Side-chain substitutions in a minibinder against a Eubacterium ASCH domain

The target is an ASCH domain-containing protein from Eubacterium. Its site comprises an N-terminal helix, a neighbouring β-strand and nearby loops.

The target sequence, which may be one domain of the protein, is: MSAEELWNEFIQKYNINENKFEAWAFGENTKELTKLVLKGIKTATSSLYVLYENELLPKVDEYSILLDEYGNAKCIIKNKKVEIISFNKITEEHAFLEGESDRTLSTWRKIHQSFFTRCLEEKGMTFDEKMLVVCEQFNVVYKQ

The starting design, a 70-residue minibinder, is: MARIYYLIEVREVEDAEGRRYRAVTSYQYDARGNYLMTVLRLYRGPQRAAVFRFRDGRLIDAQFYELEDQ

Predicted structure:
Amino acid sequence: MSAEELWNEFIQKYNINENKFEAWAFGENTKELTKLVLKGIKTATSSLYVLYENELLPKVDEYSILLDEYGNAKCIIKNKKVEIISFNKITEEHAFLEGESDRTLSTWRKIHQSFFTRCLEEKGMTFDEKMLVVCEQFNVVYKQ
Amino acid sequence: MARIYYLIEVREVEDAEGRRYRAVTSYQYDARGNYLMTVLRLYRGPQRAAVFRFRDGRLIDAQFYELEDQ
Repeated sequence: MSAEELWNEFIQKYNINENKFEAWAFGENTKELTKLVLKGIKTATSSLYVLYENELLPKVDEYSILLDEYGNAKCIIKNKKVEIISFNKITEEHAFLEGESDRTLSTWRKIHQSFFTRCLEEKGMTFDEKMLVVCEQFNVVYKQ
Repeated sequence: MARIYYLIEVREVEDAEGRRYRAVTSYQYDARGNYLMTVLRLYRGPQRAAVFRFRDGRLIDAQFYELEDQ
């Protein structure tokens, strides 16, 4: 199912007036993280602010369609909170909402430092604990 | 995968035989705001009637579906 087909089902069923959404997939562990979102375990995500460059930043109330590892649309999420926080100030609550592994801050830091380092190296950059992280909290608002 | 932005327009259209369709047009952009493609979907009620894909101002794909009459 395409993102547009899932969106059409959603807006028809609930009479949604919004006409904009994004579609994306998790940058790694796509299958596992998508499952966590569908189970309601993962309700937050993190990305590096510096890697947005000239890209649009996420906003509260924006809709996103989450894609699986094959690019198939799996659910629609709606942002409820967006904060920009330095990596070294990420909270235990945020790590818990991200839902990965044991949901602890310690594990969150290991996973995300490893992932962010790889992303930065592709751009010729180096990880720094003071780098700003775009933190999004969301709810699943539709799935088949 | 890279983040794709979608802008949706919905309108009612009519073919030469007077049959009405709900036309759902998506305009797709990359994360920097650059236009990528347009997809036009025609529906009769819940049934998908056609899908047209446009890139660089050109039709690149068209798919037609059988409709069930009631």

The binder's first strand pairs with the target backbone from Asn19 to Ala23, while side chains on its other strands meet Glu4, Glu5, Asn8 and Gln12 of the target helix. All structures and changes in binding described here are computed, with no laboratory measurement behind them. Each step modifies the best design so far, called the reference.

The first step makes Ile4→Tyr in the binder's first strand, where the isoleucine forms a backbone hydrogen bond with target Ala23. The model suggests that this greatly hinders recognition of the target, and it finds no reliable bound arrangement. Tyrosine could make the same backbone bond, so its bulk is the more likely difficulty.

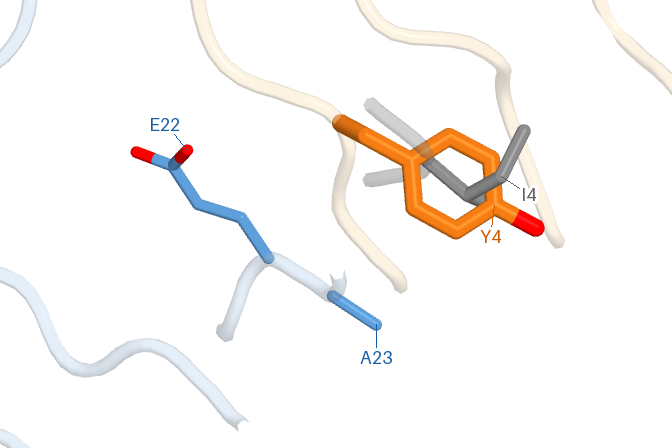
Ile4→Tyr is shown beside target Glu22 and Ala23, with the old side chain gray, the new one orange and the target residues blue. Throughout, dashed lines are the polar contacts of just the one model drawn; the text counts only contacts that most of the models share.

Arg3→Pro replaces a binder loop residue that lies against target Glu22 and Trp24 and forms a salt bridge with the former. On evaluation, the substitution severely hurts predicted binding, leaving the binder's placement uncertain. Proline removes the charge and the long side chain, and may also bend the backbone as it enters the paired strand.

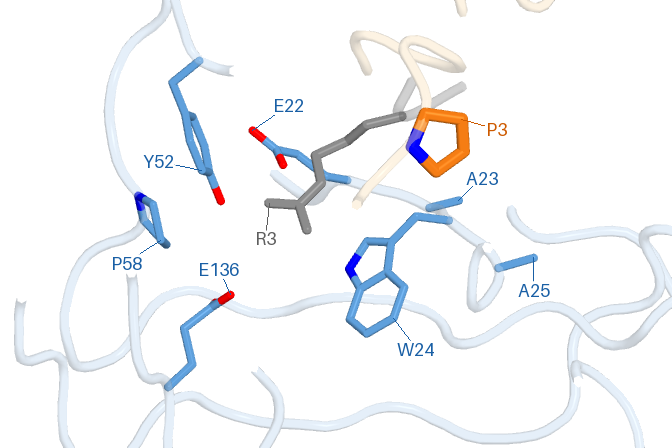
Arg3→Pro is shown among target residues including Glu22, Trp24 and Glu136.

Leu7→Glu and Ile8→Ser are made together in the first strand. Leu7 rests on target Lys20, while Ile8 contacts target Asn19 and Phe21 and bonds to the Asn19 backbone. When both are replaced, predicted binding goes down sharply, and no dependable complex emerges. Lost nonpolar contact plausibly outweighs any attraction between glutamate and Lys20, although the two effects cannot be separated.

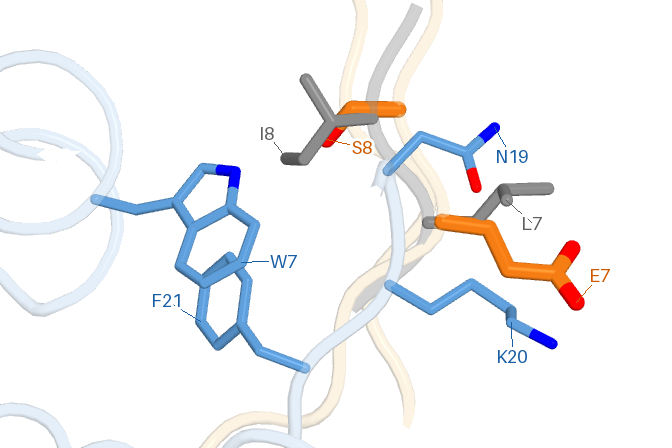
Leu7→Glu and Ile8→Ser appear with target Trp7, Asn19, Lys20 and Phe21.

Ile8→Ser is next combined with Arg41→His. In the binder's third strand, Arg41 hydrogen-bonds to target Ser2 and forms a salt bridge with target Glu4. Predicted binding by this variant trails that of the reference, and its contacts are unresolved. Serine would offer target Phe21 little nonpolar surface, but the pairing leaves the histidine's contribution unknown.

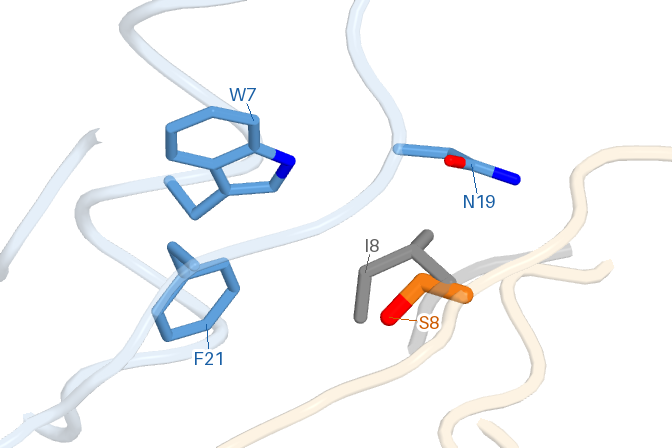
Ile8→Ser is drawn with target Trp7, Asn19 and Phe21.

Tyr43→Trp enlarges a third-strand aromatic residue that sits against target Asn8. This binder is expected to bind more weakly than the reference. The indole cannot be located with confidence, and it may be too broad for the space beside the helix.

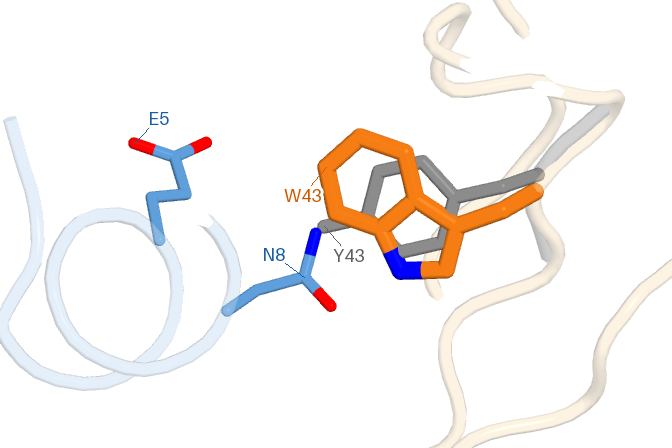
Tyr43→Trp is shown near target Glu5 and Asn8.

Ile8→Val shortens by one carbon the binder side chain that touches target Asn19 and Phe21. For this binder, the substitution is predicted to hinder binding severely, and it yields no trustworthy complex. Since valine remains hydrophobic and suits a strand, the loss suggests that the full reach of isoleucine matters, which also fits both serine variants.

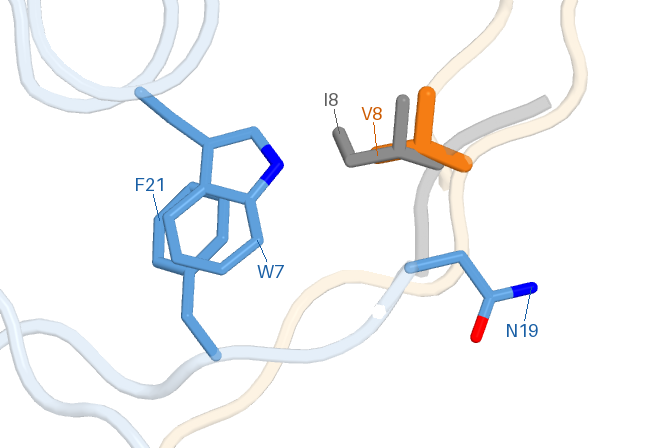
Ile8→Val appears beside target Trp7, Asn19 and Phe21.

Ser26→Glu alters the binder's second strand, where the serine touches and hydrogen-bonds to target Glu4. The model suggests that this strongly impairs recognition, and gives no clear binding geometry. A small hydrogen-bond donor becomes a larger carboxylate facing another carboxylate, so repulsion and crowding are both plausible.

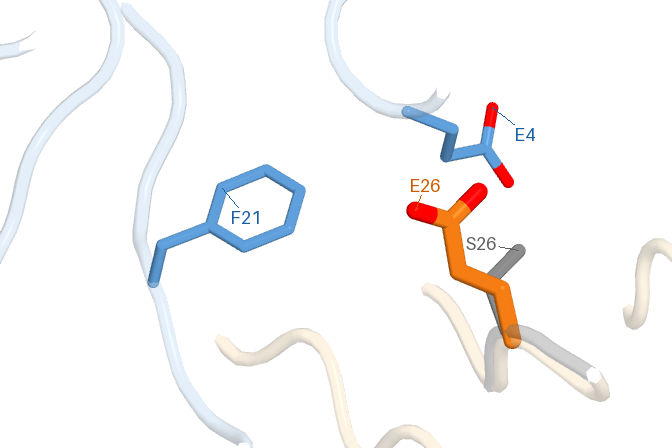
Ser26→Glu is drawn with target Glu4 and Phe21.

On the same strand, Arg22→Ile replaces a residue that hydrogen-bonds to target Asn8 and lies along target Gln12. Evaluation indicates that it badly hurts predicted binding, with no new contacts that can be assigned. Isoleucine has no side-chain donor and is probably too short to reach these amides.

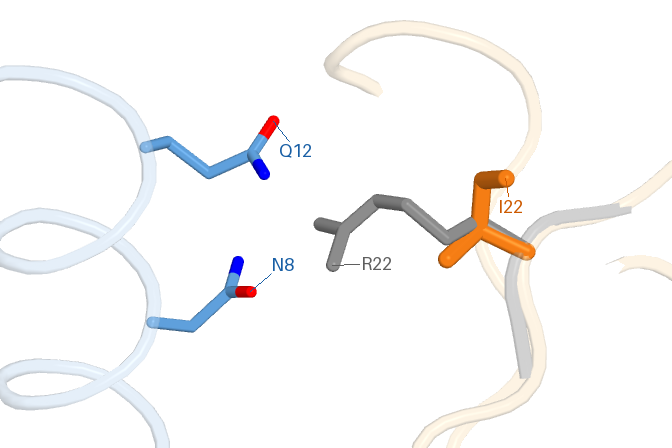
Arg22→Ile is shown with target Asn8 and Gln12.

Ile4→Tyr, opposite target Ala23, is then paired with Met37→Glu, at a third-strand position with no consistent target contact. With both substitutions in place, computed binding falls steeply and the docking is uncertain. The tyrosine alone produces a large loss, so the result shows only that Glu37 does not rescue it.

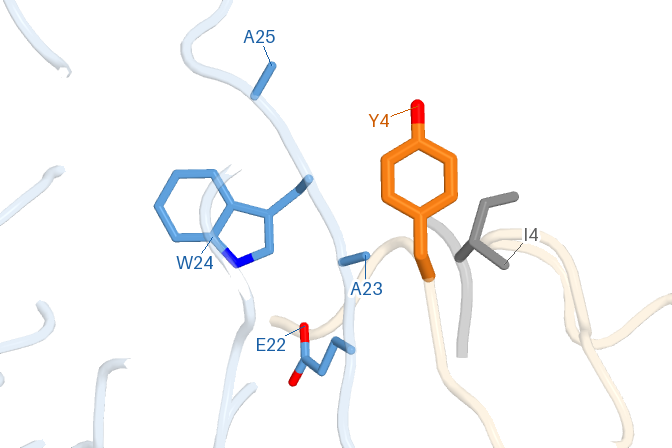
Ile4→Tyr appears alongside target Glu22, Ala23, Trp24 and Ala25.

Gln28→Pro changes another second-strand residue that hydrogen-bonds to target Glu4. Modelled binding by the variant lags far behind that of the reference, and no convincing arrangement is found. Proline cannot supply the side-chain bond and, lacking a backbone amide hydrogen, may also disturb the binder's own sheet.

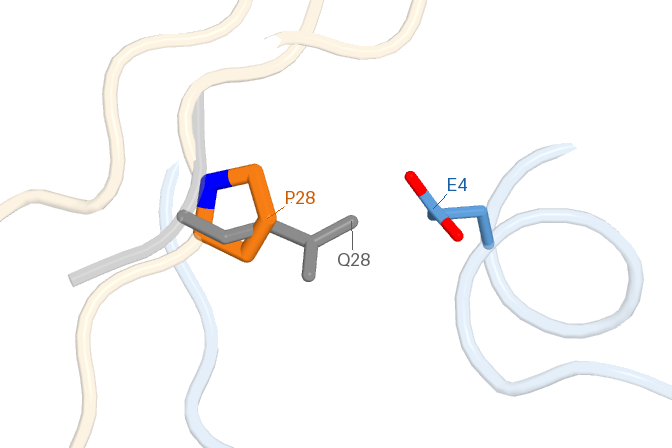
Gln28→Pro is drawn beside target Glu4.

Tyr6→Gln affects the middle of the first strand, where the tyrosine contacts target Glu4, Phe21 and Ala23 and bonds to the Phe21 backbone. The resulting binder is predicted to bind far more weakly than the reference, without a well-defined interface. The ring spans the target's helix and strand, a surface that flexible, polar glutamine probably cannot cover.

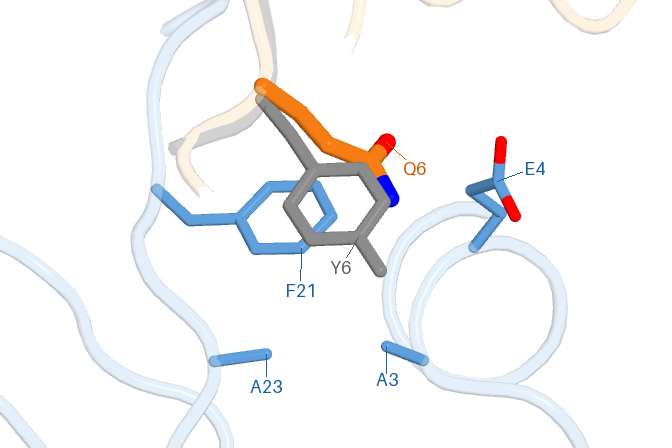
Tyr6→Gln is shown among target Ala3, Glu4, Phe21 and Ala23.

Ile4→Tyr and Leu7→Glu together alter the binder residues that meet target Ala23 and Lys20, respectively. For this binder, the pair greatly hinders predicted binding, and the starting design remains the reference. No reliable contacts can be read, and because the tyrosine could account for the loss, the cost of Glu7 remains undetermined.

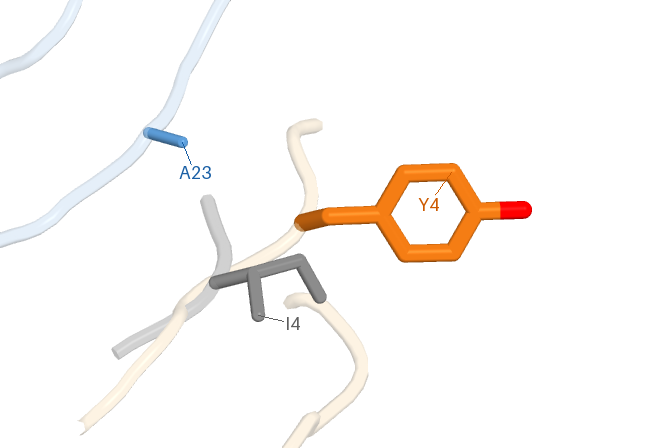
Ile4→Tyr is drawn with target Ala23.

Arg41→His is now combined with Arg48→Leu. Binder Arg41 engages target Ser2 and Glu4, and Arg48, in the fourth strand, forms a salt bridge with target Glu5. The model suggests that the pair greatly enhances recognition, and this variant becomes the reference. His41 keeps a hydrogen bond to Ser2 and rests against Glu4, while Leu48 lies against Glu5. Elsewhere, binder Tyr6 gains contact with target Ala3, and binder Arg3 forms a salt bridge with target Glu136. Exposed salt bridges often contribute little net stability, so shorter side chains may seat the sheet better against the helix despite giving up those ion pairs. Neither substitution is tested alone, and the credit belongs to the pair.

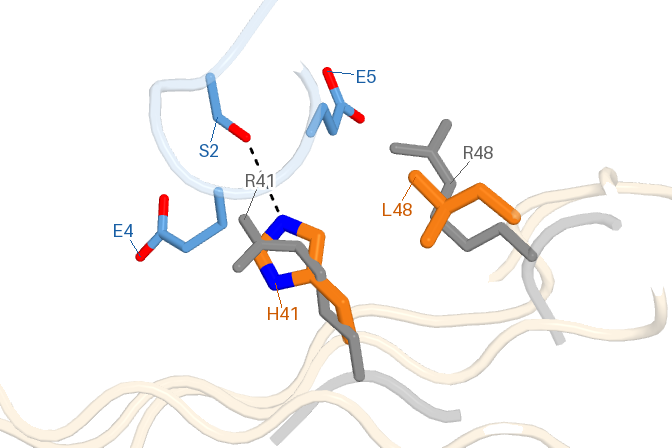
Arg41→His and Arg48→Leu appear with target Ser2, Glu4 and Glu5.

On this background, Ala2→Glu changes a binder loop residue that only grazes target Ala23. On evaluation, it helps predicted binding and is carried forward in the reference. The glutamate is just as marginally in touch with Ala23, so the contacts do not explain the gain. An effect on loop conformation or longer-range electrostatics is possible.

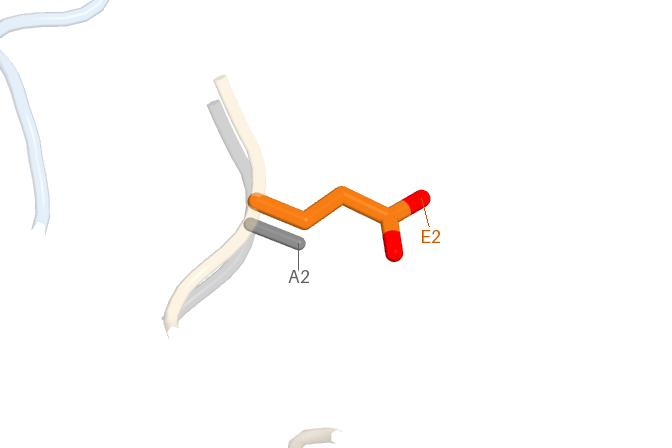
Ala2→Glu is shown with no target residue near enough to be drawn.

Glu2→Arg reverses the charge at that same lightly contacting position. When it is made, predicted binding drops sharply from that of the reference, and the binder's position becomes uncertain. Glu2 is retained. The two steps are consistent with a preference for negative charge here, although no specific target partner accounts for it.

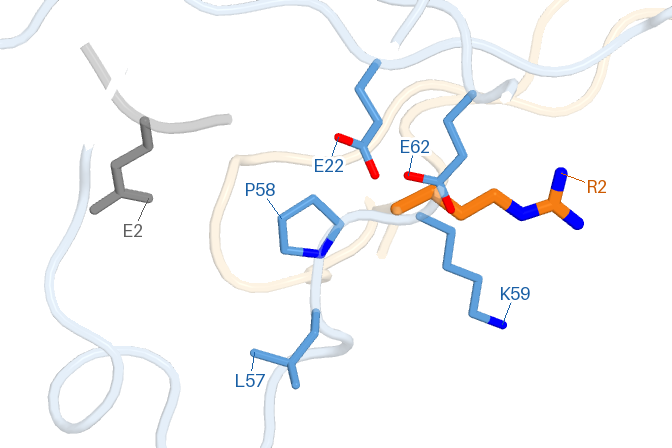
Glu2→Arg is drawn with target Glu22, Leu57, Pro58, Lys59 and Glu62.

Tyr5→Met and Tyr43→His replace two binder tyrosines, one in the first strand against target Glu22 and one in the third against target Asn8. Predicted binding by this variant falls short of that of the reference, and neither substitution is kept. Met5 still contacts Glu22, but His43 scarcely reaches Asn8. Binder Arg3 gains a salt bridge with target Glu55 and a hydrogen bond to the backbone of target Leu56, evidently without compensating. Together with the tryptophan result, this suggests that tyrosine is well sized for position 43, although Met5 may share responsibility.

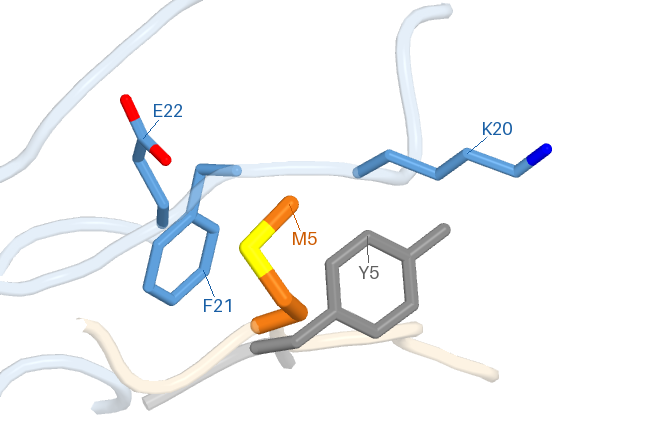
Tyr5→Met is shown beside target Lys20, Phe21 and Glu22.

The best design overall carries Ala2→Glu, Arg41→His and Arg48→Leu. It has a confidently modelled interface and is predicted to bind far better than the starting design.

Its sequence is: MERIYYLIEVREVEDAEGRRYRAVTSYQYDARGNYLMTVLHLYRGPQLAAVFRFRDGRLIDAQFYELEDQ

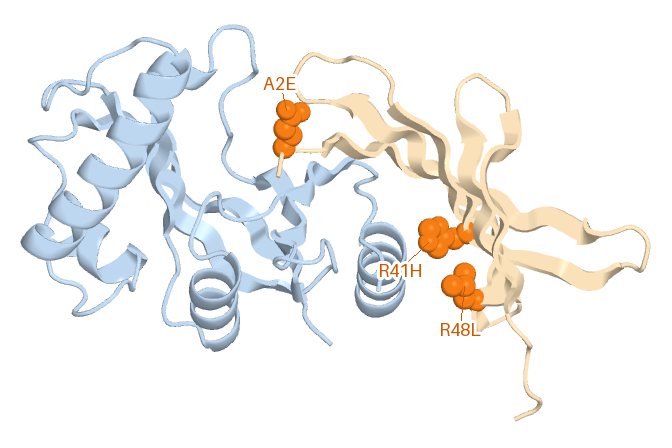
The whole complex is shown with the target pale blue, the binder pale orange and the side chains that differ from the start as orange spheres.

The predictions favour a binder whose first strand pairs with the target strand and presents an aromatic Tyr6 to target Ala3, Glu4, Phe21 and Ala23, and a full-length hydrophobic Ile8 to target Trp7, Asn19 and Phe21. Isoleucine is preferred to tyrosine at binder position 4, and Arg3 supplies a long, positive side chain for target Glu22 and Trp24. Binder Tyr5 and Leu7 also line the interface, though their separate importance is untested.

Against the helix, the predictions favour hydrogen-bond donors at binder Arg22, Ser26 and Gln28, tyrosine at 43, and His41 with Leu48 in place of two arginines. In the binder's N-terminal loop, they favour glutamate at position 2. They argue against proline at 3 or 28, a shorter side chain at 8, loss of the ring at 6, arginine at 2, and a carboxylate at 26 facing target Glu4.